Biochemist: The target is a bacterial DUF2442 domain-containing protein: MDTSQNEIVELVQATNVEFEGDMLHVALSDGRRVSLPLDTISWLSWLASATSEQRANWSIEPGGYGVYWEELDDGFEVMHLLNVQPLA

The starting design is a 94-residue minibinder: SSEALEELADEIIDIYKEYMLRGIDPRDLLEEIIEVFENFLEESEDFEELLEELLEDLREEYNEEEVDRKDTFKVIVKILKKLKKALEEEKKKQ

Backbone model:
Amino acid sequence: MDTSQNEIVELVQATNVEFEGDMLHVALSDGRRVSLPLDTISWLSWLASATSEQRANWSIEPGGYGVYWEELDDGFEVMHLLNVQPLA
Amino acid sequence: SSEALEELADEIIDIYKEYMLRGIDPRDLLEEIIEVFENFLEESEDFEELLEELLEDLREEYNEEEVDRKDTFKVIVKILKKLKKALEEEKKKQ
Repeated sequence: MDTSQNEIVELVQATNVEFEGDMLHVALSDGRRVSLPLDTISWLSWLASATSEQRANWSIEPGGYGVYWEELDDGFEVMHLLNVQPLA
Repeated sequence: SSEALEELADEIIDIYKEYMLRGIDPRDLLEEIIEVFENFLEESEDFEELLEELLEDLREEYNEEEVDRKDTFKVIVKILKKLKKALEEEKKKQ
């Protein structure tokens, strides 16, 4: 029994967000990077239709467990990124 | 009193974390957060108007015919942003 594993069990958090054309990149606290094509993912259509300035105004909330775009009044949870089947 | 707002925000984040870990239904998440607000209002005289306004927002979402994950996420984010703003304003008075 190894109690140090219990101390490491944390929810993965978003640490950064980047855009490359119509690709959304979300950096995660465990070192992973999730990349999503905005033009093919229906639940990100609100972000796909946003301007570059709107896309840039992200914040990582709440507590690192989601990404929110205040100007768009929309966002997503990190767990949703981890539970959906990526298209690519 | 800024300590009290901080404790409330931290508790909400902890509840949200547990919801994500367990995959609990969004309605149950909202119910638990509502209970936290109700208990806090019973114990605190500070920020009553703000907290009642936020509680009303939570109840409005809770009472929707369908409570989905994204709408719940957005309500919680907005609640926490307003608590953070109130906390910052309280610290400026010091």

How does it sit?

Structural biologist: Every structure and outcome here is computed, not measured. The binder's helix 1 lies against target loops bearing Leu11, Pro62 and Tyr65. Helix 4 crosses the target's strands, placing binder Phe73 at the centre and basic side chains against target Glu61, Asp73, Asp74 and Glu77.

Biochemist: Binder Tyr16 touches target Pro62 and Tyr65 and hydrogen-bonds to Glu77, while binder Lys74 bonds to the backbone of target Asp73. Should I expect Y16M/K74R to change binding?

Structural biologist: Yes, the prediction is for the worse. Met16 finds no steady partner, and Arg74 shifts to target Asp74. Losing either the ring or the backbone bond could be responsible.

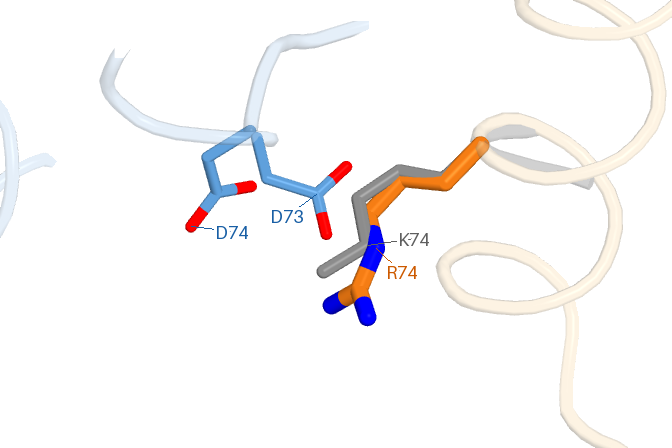
K74R beside target Asp73 and Asp74, with the old side chain gray, the new one orange and target residues blue. In every panel, a dashed line is a polar contact in that particular model; only those that persist from model to model count as bonds in the text.

Biochemist: Binder Met20 rests against target Leu11, Tyr65 and Met79, and binder Phe73 nestles among target Pro62, Gly66, Tyr68, Gly75, Phe76 and Glu77. Is M20R/F73E harmful or helpful?

Structural biologist: Very harmful, as modelled. The binder can no longer be placed reliably. Both substitutions put charge where nonpolar side chains were, and burying it is probably costly.

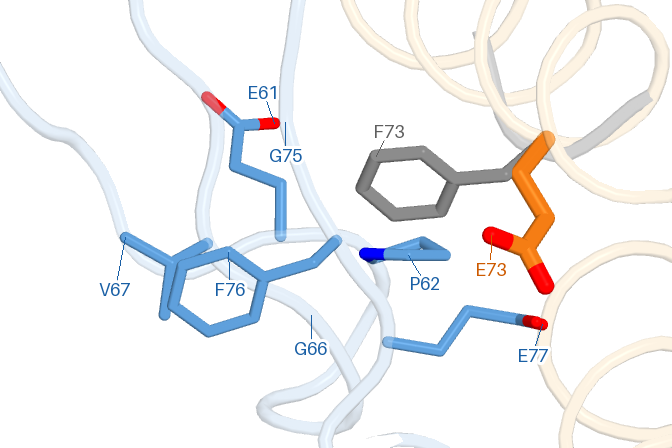
F73E laid onto the earlier pose, near target Pro62, Gly66, Phe76 and Glu77.

Biochemist: Binder Val77 touches target Glu61 and Tyr68, a helical turn from Lys74 and its backbone bond. How does K74Y/V77I affect recognition?

Structural biologist: Predicted recognition suffers. Tyr74 hydrogen-bonds to target Asp74 and touches Gly75, while Ile77 meets target Pro62 and Tyr68. Losing the lysine's hold on target Asp73 is one plausible cause.

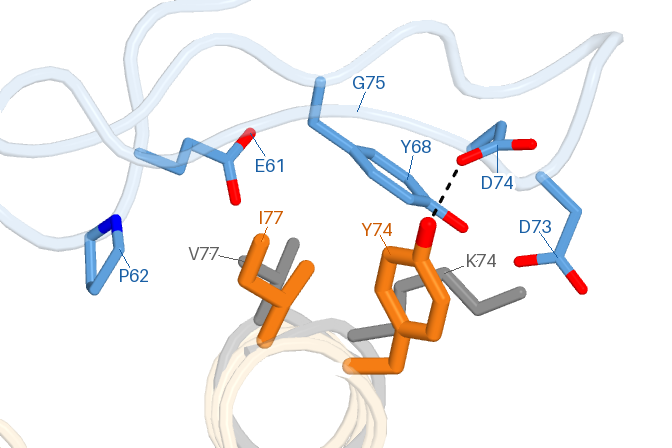
V77I and K74Y with target Pro62, Tyr68, Asp73 and Asp74.

Biochemist: Where does M20W/K74Y stand, with Met20 taken from its nonpolar patch and Lys74 from target Asp73?

Structural biologist: Behind the reference in predicted binding. Trp20 touches target Met79 and bonds to Glu77, but leaves Leu11 and Tyr65, perhaps being too bulky. Tyr74 again abandons target Asp73 for Asp74, so either substitution may be at fault.

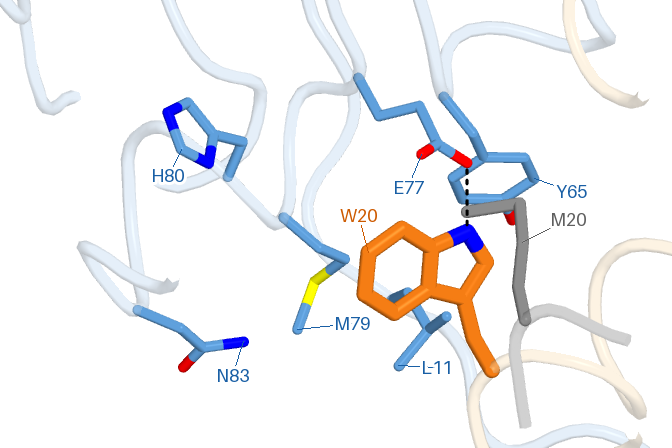
M20W with target Leu11, Tyr65, Glu77 and Met79.

Biochemist: Binder Phe73 fills the central site, and Val77 sits against target Glu61 and Tyr68. Does F73V/V77Y make a better or worse binder?

Structural biologist: A worse one, computationally. Val73 reaches only target Glu77. Tyr77 keeps the valine's partners and adds a hydrogen bond to target Ser59, but that apparently cannot replace a ring in the centre.

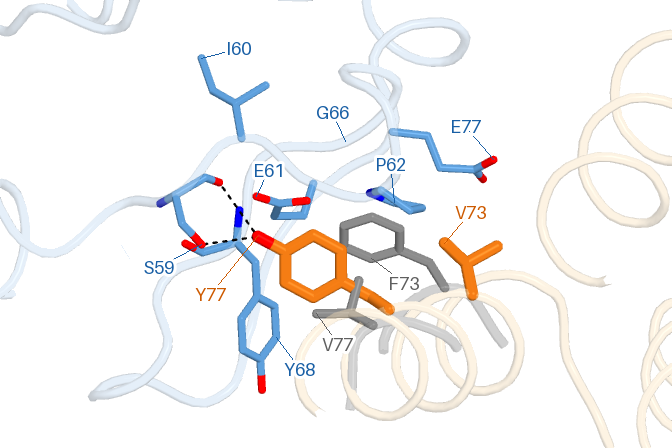
F73V and V77Y with target Ser59, Pro62, Tyr68 and Glu77.

Biochemist: Binder Arg69 and Lys70 form salt bridges with target Glu77 and Asp74, respectively. Does R69K/K70E leave binding intact?

Structural biologist: No, it is expected to weaken. Lys69 keeps the salt bridge but not the arginine's packing, and Glu70 has no lasting contact. An acid facing target Asp74 is probably repelled.

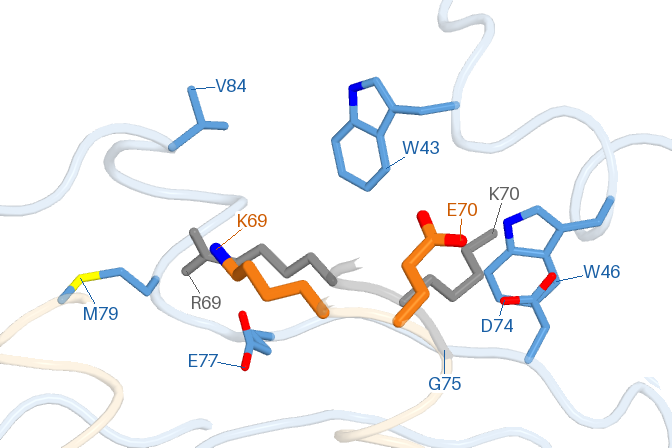
R69K and K70E with target Asp74, Gly75 and Glu77.

Biochemist: Binder Tyr16 and Met20 both touch target Tyr65, and Tyr16 bonds to Glu77. Does Y16W/M20Q help or harm?

Structural biologist: Neither; the prediction is roughly neutral. Trp16 stays against target Tyr65, while Gln20 touches Leu11 and takes over hydrogen bonding to Glu77. That exchange may offset the lost packing.

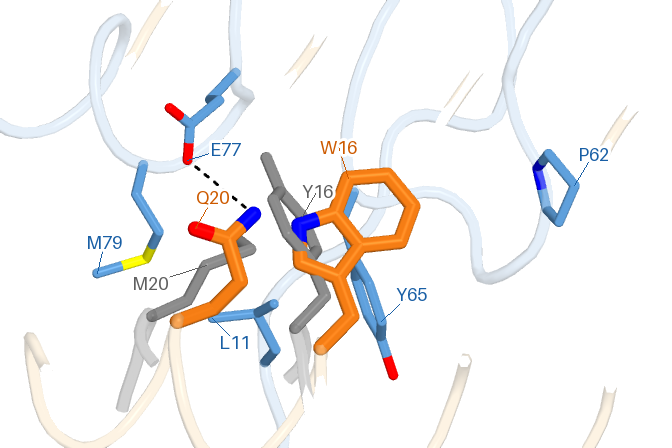
M20Q and Y16W with target Leu11, Tyr65 and Glu77.

Biochemist: Binder Lys17 pairs with target Glu10 and touches Leu11 and Tyr65; binder Lys81 pairs with target Glu61. What does K17V/K81W do to recognition?

Structural biologist: It looks essentially the same in the model. Val17 retains target Tyr65, and Trp81 lies against target Tyr68 and Glu70. Both salt bridges go, suggesting they are dispensable or that the new packing compensates.

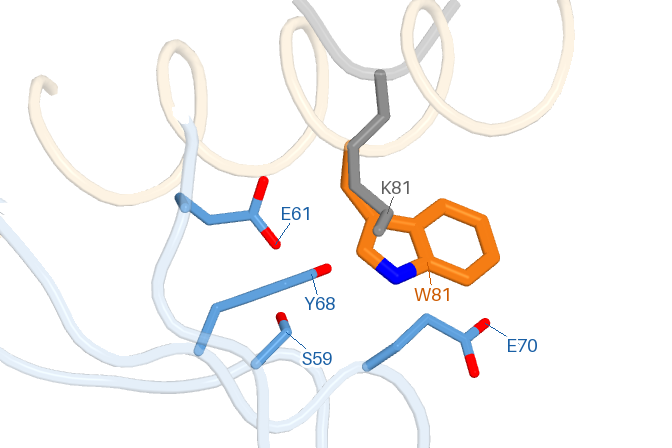
K81W with target Glu61, Tyr68 and Glu70.

Biochemist: Binder Ile13 touches target Gly63, and Met20 covers the Leu11 patch. Where does I13Y/M20L stand?

Structural biologist: Level with the reference in predicted binding. Tyr13 adds target Pro62, and Leu20 keeps all the methionine's partners. Leucine, similarly sized and nonpolar, seems a ready stand-in.

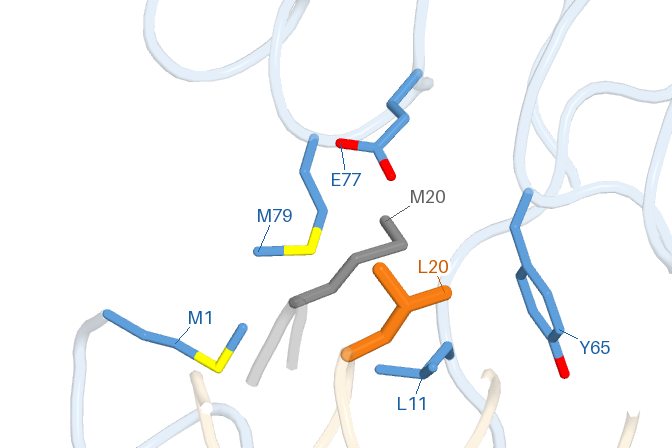
M20L with target Leu11, Tyr65 and Met79.

Biochemist: I13L/Y16F alters the binder's contact with target Gly63 and removes the hydroxyl that bonds to target Glu77. Better or worse?

Structural biologist: Neither; predicted binding stays comparable. Leu13 spreads across target Pro62, Gly63 and Tyr65, and Phe16 touches Pro62 and Glu77. The hydroxyl appears expendable, at least alongside Leu13.

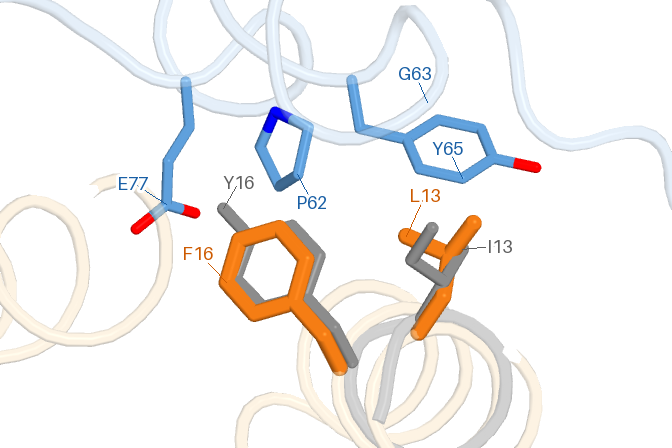
Y16F and I13L with target Pro62, Gly63, Tyr65 and Glu77.

Biochemist: Binder Lys81 has its salt bridge to target Glu61, while binder Leu87 has no regular partner. Should K81L/L87I change binding?

Structural biologist: Yes, for the better by prediction, and this mutant becomes the reference. Leu81 lies against target Glu61 and Tyr68, Ile87 stays off the interface, and binder Lys70 gains a bond to the backbone of target Gly75. Leucine may fit beside Tyr68 better than lysine or bulky tryptophan, though its effect isn't isolated.

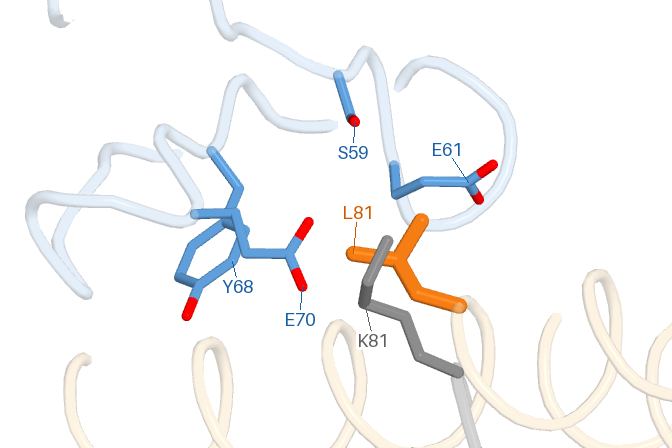
K81L with target Ser59, Glu61 and Tyr68.

Biochemist: Binder Lys17 now touches target Leu11 and Tyr65, and binder Lys78 touches target Tyr68 and pairs with Asp73. Is K17R/K78R harmful or helpful?

Structural biologist: Roughly neutral, as computed. Arg17 retains only target Tyr65, and Arg78 reproduces the lysine's contacts, presumably because charge and a long chain are preserved.

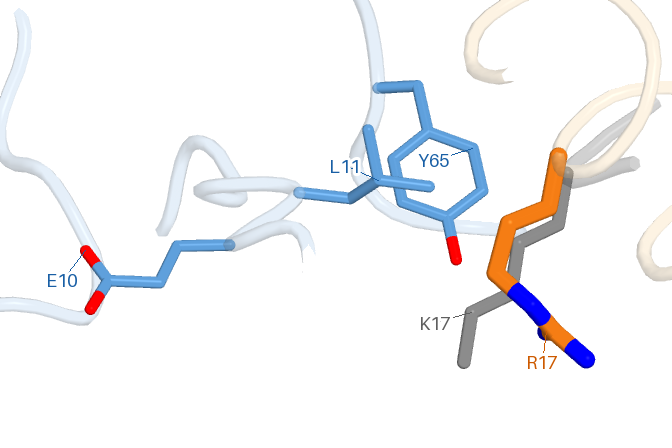
K17R with target Glu10, Leu11 and Tyr65.

Biochemist: Binder Tyr16 still bonds to target Glu77, and Lys74 to the backbone of target Asp73. How does Y16F/K74Q affect recognition?

Structural biologist: Modelled recognition suffers. Phe16 touches only target Tyr65, and Gln74 just grazes target Asp73 and Asp74. Since Y16F was tolerated in another pairing, losing Lys74 is the likelier cause.

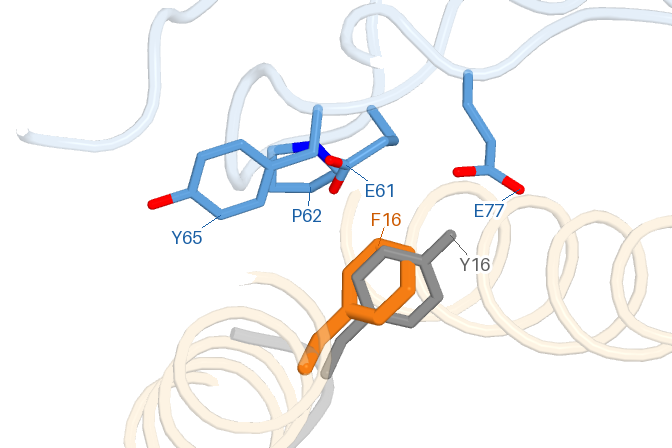
Y16F with target Pro62, Tyr65 and Glu77.

Biochemist: Binder Lys17 and Met20 share target Leu11 and Tyr65. Where does K17R/M20L stand?

Structural biologist: Ahead in predicted binding, so it is the new reference. Arg17 touches target Tyr65, Leu20 keeps the methionine's patch, and neighbouring contacts shift around target Glu61 and Pro62. Each substitution appeared earlier in a neutral pair, and the contacts don't explain the gain.

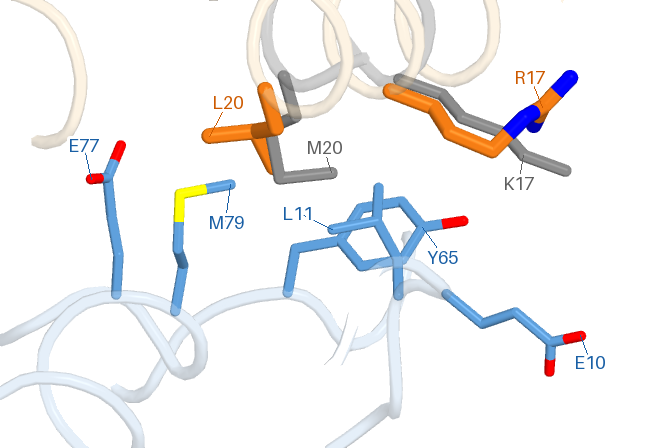
M20L and K17R with target Leu11, Tyr65 and Met79.

Biochemist: Binder Ile13 now touches target Pro62 and Gly63, while binder Glu18 has no steady contact. Is I13G/E18Q a better or worse binder?

Structural biologist: The prediction stays comparable. Neither new residue engages the target. With tyrosine, leucine and glycine all tolerated, position 13 probably contributes little.

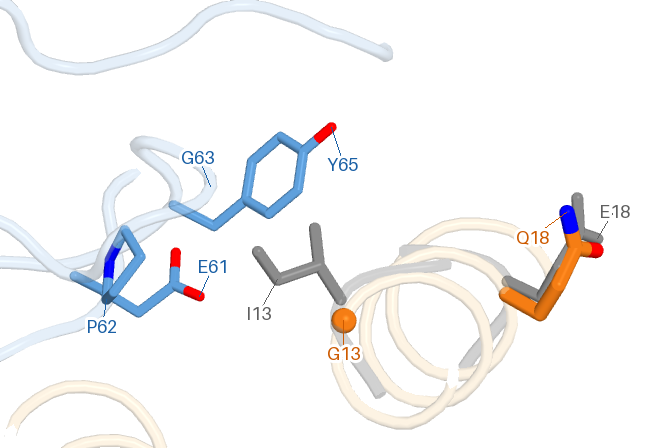
I13G and E18Q with target Pro62, Gly63 and Tyr65.

Biochemist: Binder Leu80 rests against target Glu61 and Pro62, and binder Leu83 is off the interface. Will L80V/L83I leave binding intact?

Structural biologist: It is predicted to improve, and this mutant becomes the reference. Val80 only brushes those residues, and Ile83 stays clear. Binder Tyr16 and Phe73 regain target Pro62, and binder Leu21 reaches target Val9. The smaller valine may let the helices settle closer, but neither substitution is tested alone.

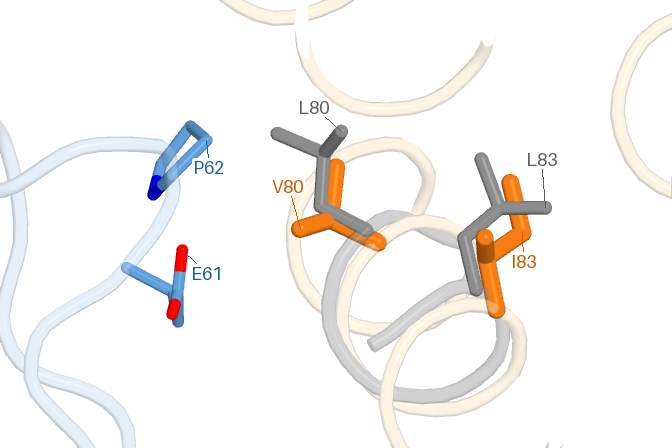
L80V and L83I with target Glu61 and Pro62.

Biochemist: Binder Leu21 touches target Val9 and Leu11, and binder Lys84 now forms a salt bridge with target Glu61. Does L21F/K84H help or harm?

Structural biologist: It harms the modelled complex. Phe21 keeps only target Leu11, His84 offers Glu61 just a hydrogen bond, and binder Arg17 loses a backbone bond to target Val9. Both the bulkier ring and the lost charge could matter.

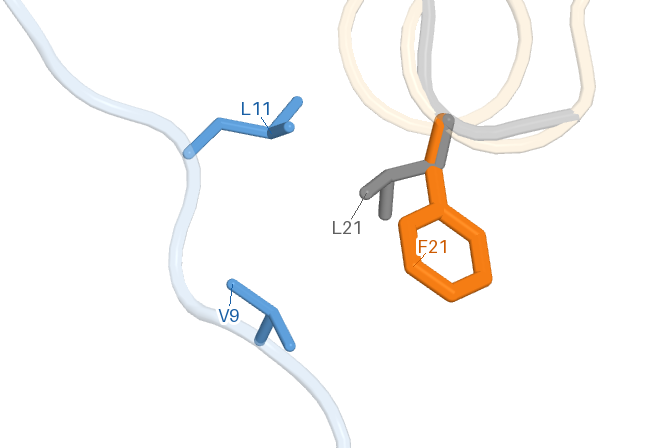
L21F with target Val9 and Leu11.

Biochemist: Binder Phe73 occupies the central site, and Val77 touches target Glu61, Pro62 and Tyr68. What does F73Y/V77K do to recognition?

Structural biologist: Predicted recognition suffers greatly. Tyr73 keeps the ring's contacts and bonds to the backbone of target Glu61 and Val67. Lys77 bonds to target Tyr68 but leaves Pro62, and binder Lys74 and Lys78 lose contacts with target Asp73. The new bonds probably don't repay burying polar groups and disturbing those lysines.

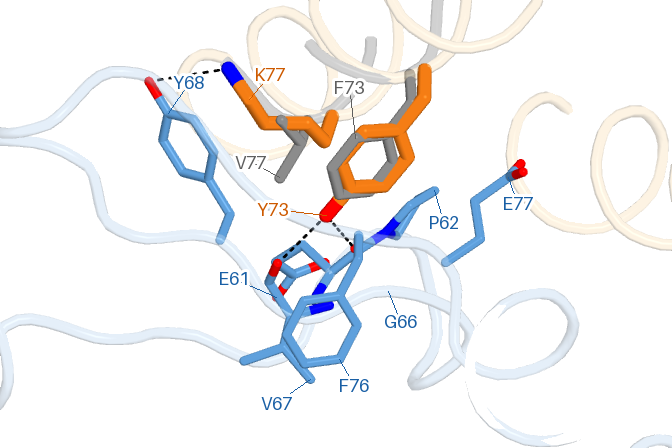
F73Y and V77K with target Glu61, Pro62, Val67 and Tyr68.

Biochemist: Which design is best overall?

Structural biologist: The one carrying K17R/M20L/L80V/K81L/L83I/L87I, predicted to bind far better than the start, with a confidently modelled interface: SSEALEELADEIIDIYREYLLRGIDPRDLLEEIIEVFENFLEESEDFEELLEELLEDLREEYNEEEVDRKDTFKVIVKIVLKIKKAIEEEKKKQ

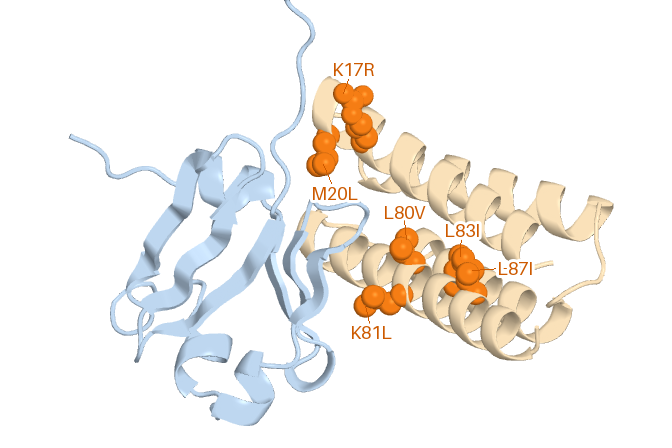
The final complex, with the target pale blue, the binder pale orange and side chains differing from the start as orange spheres.

Biochemist: What does this target want from a binder?

Structural biologist: The predictions favor a nonpolar centre bordered by positive charge, though paired substitutions make individual preferences inferences. On binder helix 4, that means phenylalanine at 73, compact valine at 77 and 80, and leucine at 81, covering the surface around target Pro62 and Tyr68. Basic residues at binder 69, 70, 74, 78 and 84 meet target Glu77, Asp74, Asp73 and Glu61, with lysine preferred at 74.

On binder helix 1, they favor an aromatic ring at 16, arginine at 17 and leucines at 20 and 21, against target Val9, Leu11, Tyr65 and Met79. Binder position 13 is permissive. They disfavor replacing binder Phe73, Lys74 or Val77, putting an acid at 70, or placing arginine or tryptophan at 20, and added hydrogen bonds are no guarantee of better predicted binding.